The starting design is a 93-residue minibinder that lays its second and third helices against the target, a STAS domain-containing protein.

Target sequence: MNQVRAQTRRQGDTAIIFVEGYLSGHSAGPLEDAFQEARGAEKILVVFREGDFLNSAGLAVLFDLILSAKEQGKGARIVEPSPHFRKVFRIMGLTEDIEIFETEEAALQGW

Starting design: HFTPEEIKISKKANAEVKVNLDELEKLVERAIKLKAQGSPDLEKVMDQIGNKLDIIGEILVDVENRVPGFKLPEDLKNRLSKNFRKFMKLFRK

Modelled complex:
Amino acid sequence: MNQVRAQTRRQGDTAIIFVEGYLSGHSAGPLEDAFQEARGAEKILVVFREGDFLNSAGLAVLFDLILSAKEQGKGARIVEPSPHFRKVFRIMGLTEDIEIFETEEAALQGW
Amino acid sequence: HFTPEEIKISKKANAEVKVNLDELEKLVERAIKLKAQGSPDLEKVMDQIGNKLDIIGEILVDVENRVPGFKLPEDLKNRLSKNFRKFMKLFRK
């Protein structure tokens, strides 16, 4: 099961991208398409759900898309699929540049 | 305040991360060259990098679960982060 679906919804100036499935370097196309669809938004929130999975290549694609959006002056945030996700990023020192939240509600605070 | 067993587990994890990180760095440098050349071998090396990073991630999660308060030495953390960011850029068109 190496398929990913990504659906974009607009909420004001924010594009919310809902991701489902197993994100890898080979399955990242739908996520890339969702970011392209959201290119007009000032803020991008990527929402994973419990049960989603990301390998290191999928994570690399995700983070590159997030950082690229931030370089364009956009807000960009992530709702993690599980606490395990955050542990890996904290240990690797990646949480210093990318805002990761436990819930959509928390991630939308002040947006 | 770590126990002798926690110190042993941490030292083993650090050594395993270092070995895998040395290999990861070589793969990343190879991938950069292959991408510049337009080589069809790039995808295979990218898969190898991803696999190596997955291994490192598994080691780190395991040691953090077994040793509360575990922190990867700063030099290893910086090398890992740097190479992960290089990997991210390899997906760019």

Binder helix 2 runs from target H26 past S56 to K87, R90 and I91. Helix 3 sets binder F84, F87, M88 and F91 on a largely nonpolar surface around target A60, while binder R85 and R92 form salt bridges with target D97 and D64, respectively.

All structures and binding outcomes here come from computation rather than experiment. Each variant is compared with its parent, the best design so far, and residues belong to the binder unless marked as the target's.

## S81K/M88Y

Versus the parent, the S81K/M88Y variant is predicted to be the weaker binder. K81 gains a hydrogen bond to the target G93 backbone and a salt bridge with target E96, and Y88 keeps methionine's partners. F91, however, loses target A57, so the bulkier tyrosine may shift helix 3.

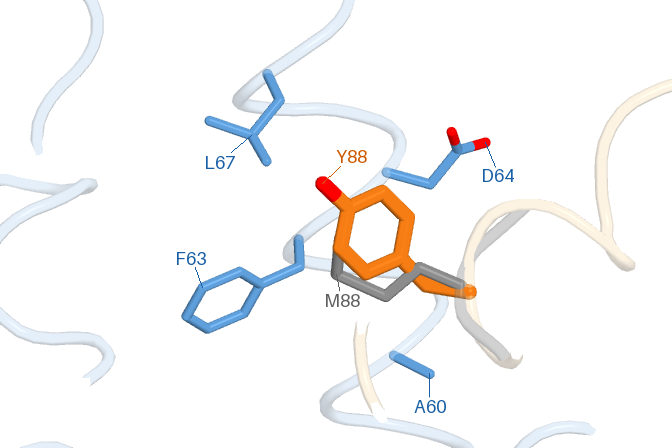
M88Y beside target A60, F63, D64 and L67, with the old side chain gray, the new one orange and target residues blue. These views use one predicted model apiece and draw its polar contacts as dashes; some don't hold up in repeat predictions, and the text doesn't count them.

## L53F/N65D

Predicted affinity following L53F/N65D increases. F53 retains target S56 and also reaches target M92, while D65 turns a hydrogen bond with target K87 into a salt bridge. Either the added nonpolar packing or the charge pairing could be responsible, and both substitutions are carried forward.

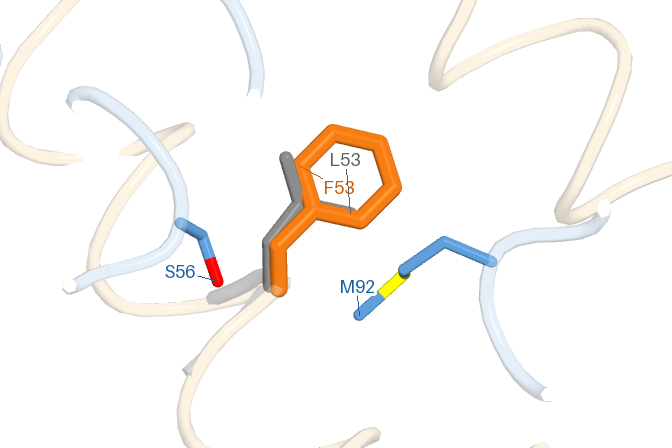
L53F beside target S56 and M92.

## E43L/G50E

Following E43L/G50E, the design is expected to bind much more weakly. L43 loses contact with target H26, and M88 with target L67. E50 hydrogen-bonds to target N55 and meets target A57, but may crowd a spot where glycine needs almost no room.

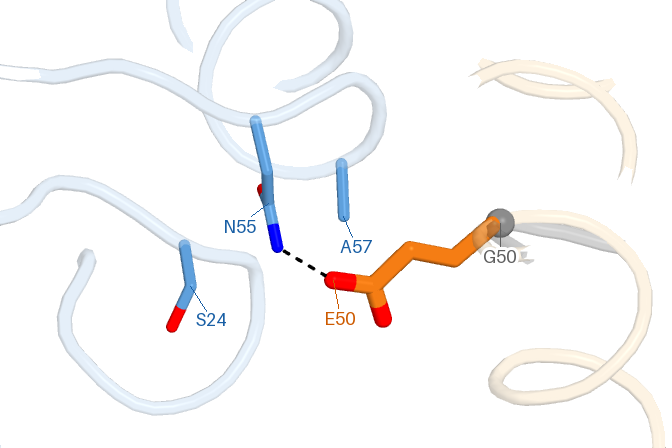
G50E beside target S24, N55 and A57.

## G57P/F70Y

The G57P/F70Y variant shows reduced predicted binding. P57 reaches target V88, whereas loop position 70 has no stable target contact with either ring. Although other contacts form, D54 loses a backbone hydrogen bond to target S56 and M88 leaves target L67, suggesting that proline distorts helix 2.

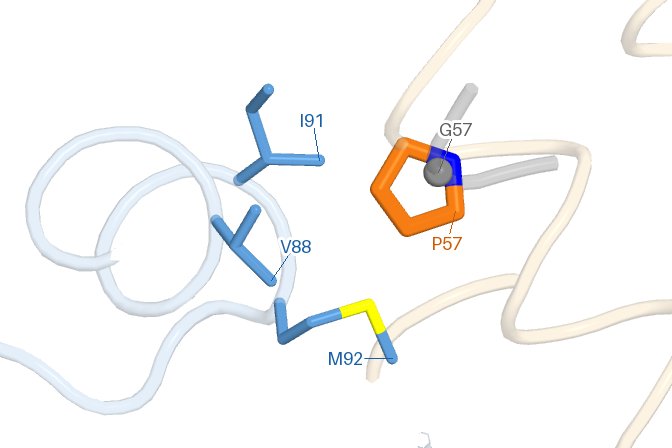
G57P beside target V88, I91 and M92.

## F53L/R85S

Modelled binding by F53L/R85S trails that of the parent. Restoring leucine gives up target M92, and S85 cannot form arginine's salt bridge with target D97. Either loss could matter.

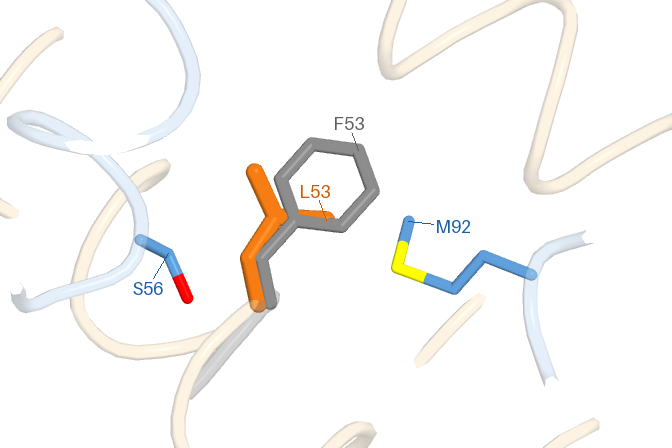
F53L beside target S56 and M92.

## M88L/R92Q

For M88L/R92Q, the computed verdict is unfavorable. The shorter, branched L88 no longer reaches target L67, and Q92 replaces the salt bridge to target D64 with a hydrogen bond. Reduced reach and lost charge are both plausible causes.

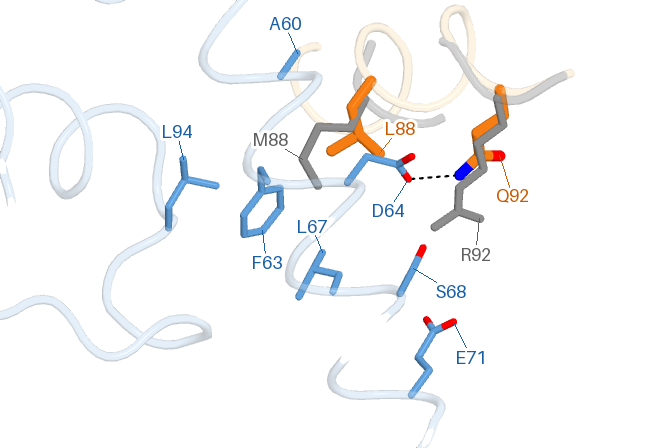
M88L/R92Q near target A60, F63, D64 and L67.

## E43R/L60K

Compared with the parent, E43R/L60K is predicted to be the weaker binder. R43 leaves target H26, while K60 still rests on target I91. Despite new contacts at S81 and R85, L80 and M88 lose packing and E64 loses its salt bridge with target R90, perhaps because the nearby lysine competes for the glutamate.

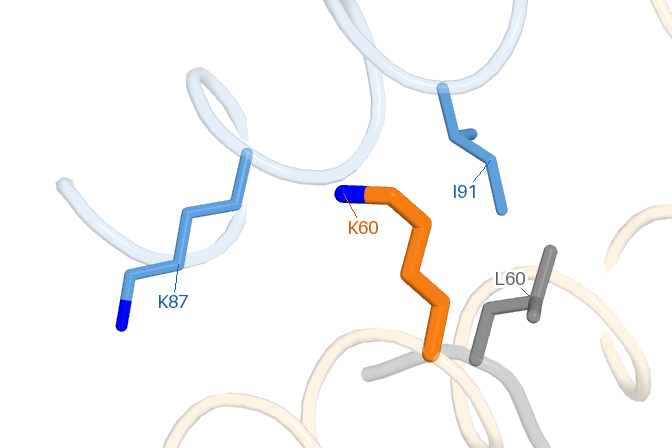
L60K beside target K87 and I91.

## L60S/L80Q

Predicted affinity following L60S/L80Q is roughly maintained. S60 still touches target I91, but Q80 only grazes target I91 and M92. New contacts from V61 to target I91 and from E43 to target H26 may compensate. The parent is retained.

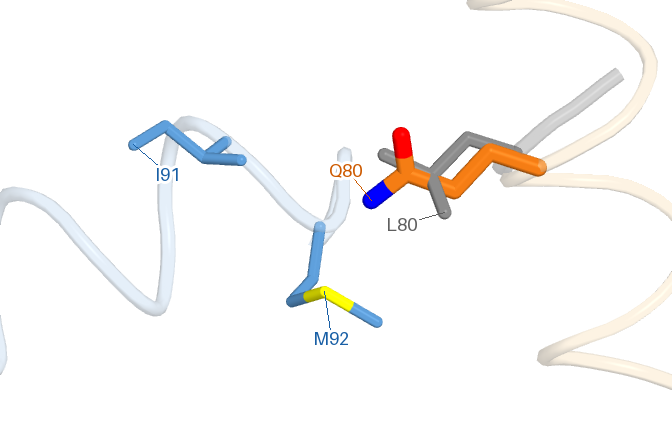
L80Q beside target I91 and M92.

## M88N/F91M

With M88N/F91M, the design is expected to bind far more weakly. The small, polar N88 keeps target A60 but loses target F63, D64 and L67. M91 keeps target A57 but loses target A60 and V61. This stripping of nonpolar packing probably explains the drop.

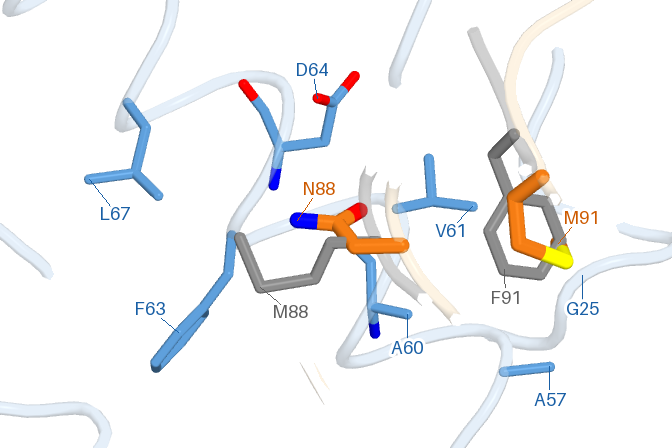
M88N/F91M near target A57, A60, V61, F63, D64 and L67.

## D47S/L80T

The D47S/L80T variant shows reduced binding in the model. S47 drops the hydrogen bond to target H26, and T80 holds target M92 but not I91. Both side chains may be too short for their former partners.

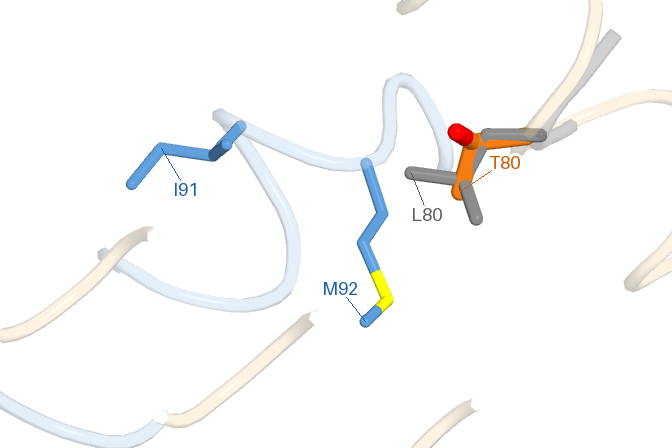
L80T beside target I91 and M92.

## D65E/R85H

Predicted binding by D65E/R85H falls behind that of the parent. E65 keeps its charge yet loses the salt bridge with target K87, suggesting that length matters too. H85, shorter than arginine and mostly neutral, only brushes target D97.

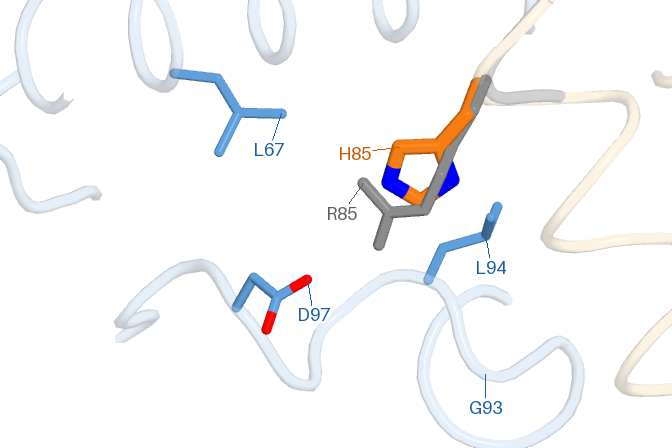
R85H beside target L67, G93, L94 and D97.

## F53W/R85E

For F53W/R85E, the computed verdict is strongly unfavorable. W53 keeps target S56 and M92, and L60 takes over from L80 against target M92. The charge reversal is the likelier cause, since E85 loses the salt bridge with target D97 and may be repelled by it.

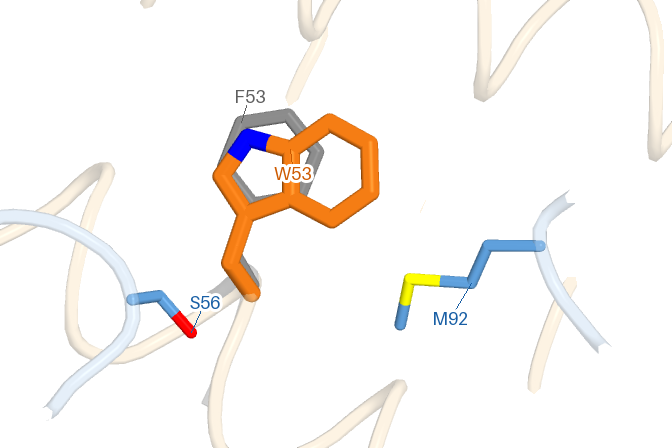
F53W beside target S56 and M92.

## S81H/R92H

Versus the parent, S81H/R92H is predicted to be the stronger binder. Where serine makes only marginal contact, H81 hydrogen-bonds to the backbone of target I91 and G93 and lies against target M92. H92 trades the salt bridge for hydrogen bonds to target D64 and S68. Elsewhere, E43 gains a hydrogen bond to target H26, and V61 meets target K87. These additions appear to outweigh the lost charge pair, and both substitutions are carried forward.

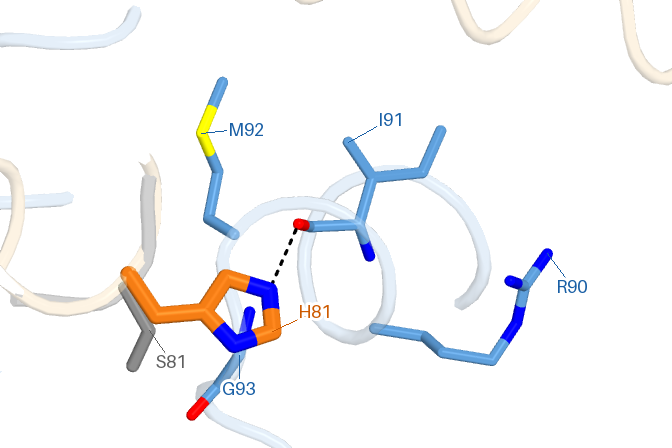
S81H beside target R90, I91, M92 and G93.

## F84Y/F91E

Predicted affinity following F84Y/F91E decreases sharply. Y84 keeps its packing and adds hydrogen bonds to the backbone of target S56 and A60, but E91 all but leaves target A57, A60 and V61. E43, V61 and R85 also lose contacts. A carboxylate probably suits this nonpolar patch poorly, though burying the tyrosine hydroxyl may also carry a cost.

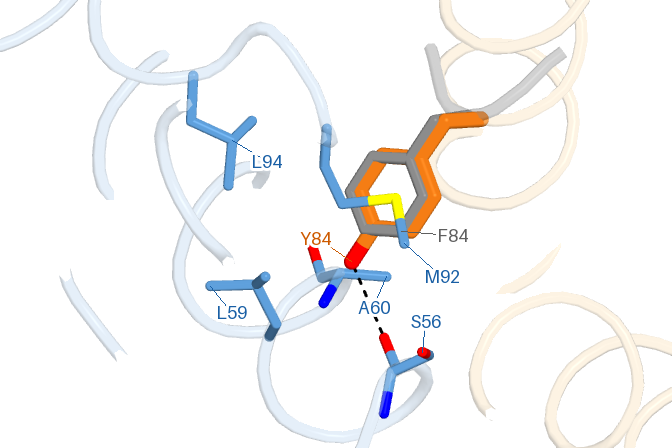
F84Y beside target S56, L59, A60, M92 and L94.

## E43R/M88F

Following E43R/M88F, the design is expected to bind more weakly. R43 preserves the interactions with target H26, and F88 touches the same target residues as methionine. The contacts do not explain this result.

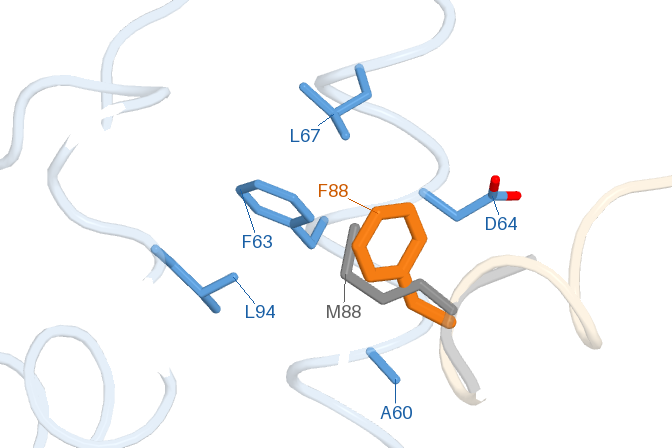
M88F beside target A60, F63, D64 and L67.

## F84M/R85E

The F84M/R85E variant shows greatly reduced predicted binding. M84 loses target L59 and M92, and E85 forfeits both the salt bridge with target D97 and a hydrogen bond to the target G93 backbone. An underfilled pocket and charge repulsion may both contribute.

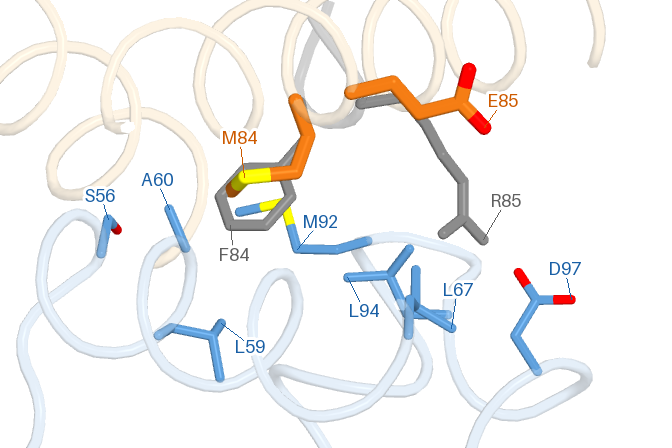
F84M/R85E near target L59, A60, M92, L94 and D97.

## F84I/F91M

Modelled binding by F84I/F91M lags far behind that of the parent. The binder cannot be placed reliably, so its new contacts are unknown. Removing both rings plausibly leaves too little packing around target A60 to seat helix 3.

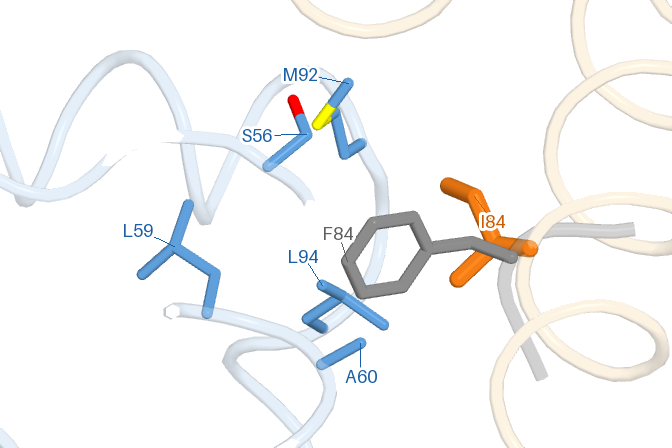
F84I with target S56, L59, A60, M92 and L94.

## E43R/E64D

For E43R/E64D, the computed verdict is strongly unfavorable. R43 touches target H26 without the hydrogen bond, while binder D64 keeps target R90 and I91. H81 and R85 lose their hydrogen bonds to the backbone of target I91 and G93, respectively. The shorter acid may pull the binder out of position, although these changes only partly explain so large a drop.

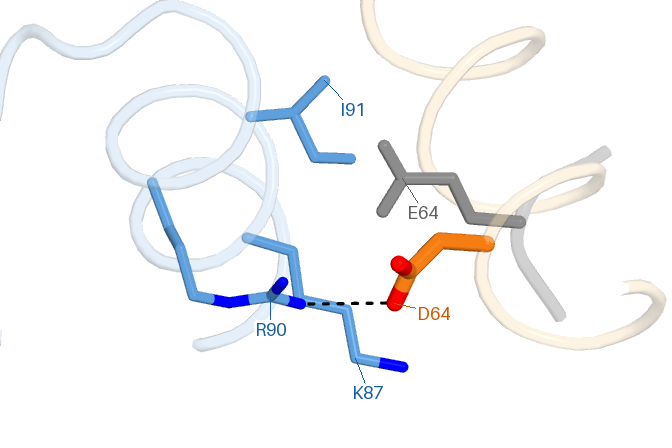
E64D beside target K87, R90 and I91.

## Final design and target preferences

The best design is L53F/N65D/S81H/R92H, which has a confidently modelled interface and is predicted to bind far better than the starting design.

Final sequence: HFTPEEIKISKKANAEVKVNLDELEKLVERAIKLKAQGSPDLEKVMDQIGNKFDIIGEILVDVEDRVPGFKLPEDLKNRLHKNFRKFMKLFHK

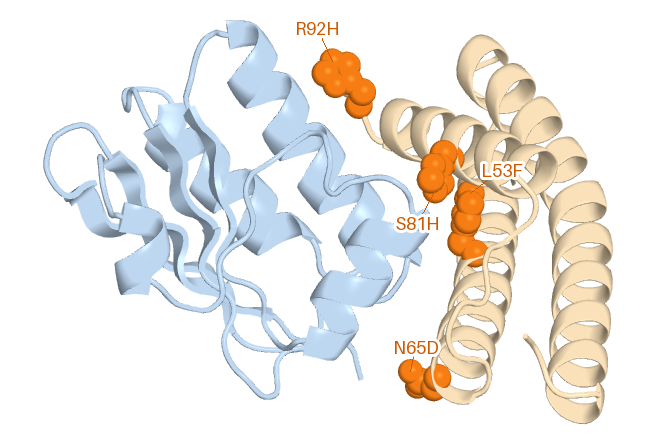
The final complex, with the target pale blue, the binder pale orange and side chains that differ from the start as orange spheres.

Because substitutions come in pairs, preferences at single positions remain inferences. The predictions favor a nonpolar center on helix 3, with phenylalanine at 84 against target L59, M92 and L94, phenylalanine at 91 against target A57, A60 and V61, and a flexible methionine at 88 reaching target L67. F87 and D54 also sit in the interface but are untested.

Around this center, the predictions favor matched charges: R85 with target D97, E64 with target R90, and D65 with target K87. They also favor acids at 43 and 47 beside target H26, phenylalanine at 53 against target M92, and hydrogen-bonding histidines at 81 and 92. Positions 60 and 80 tolerate serine and glutamine together.

The changes to avoid are an acid at 85, smaller or charged residues in the nonpolar center, aromatic rings at 88, and probably glutamate or proline in place of the glycines at 50 and 57, respectively. Added hydrogen bonds alone do not ensure better predicted binding, and appear to help only when the central packing survives.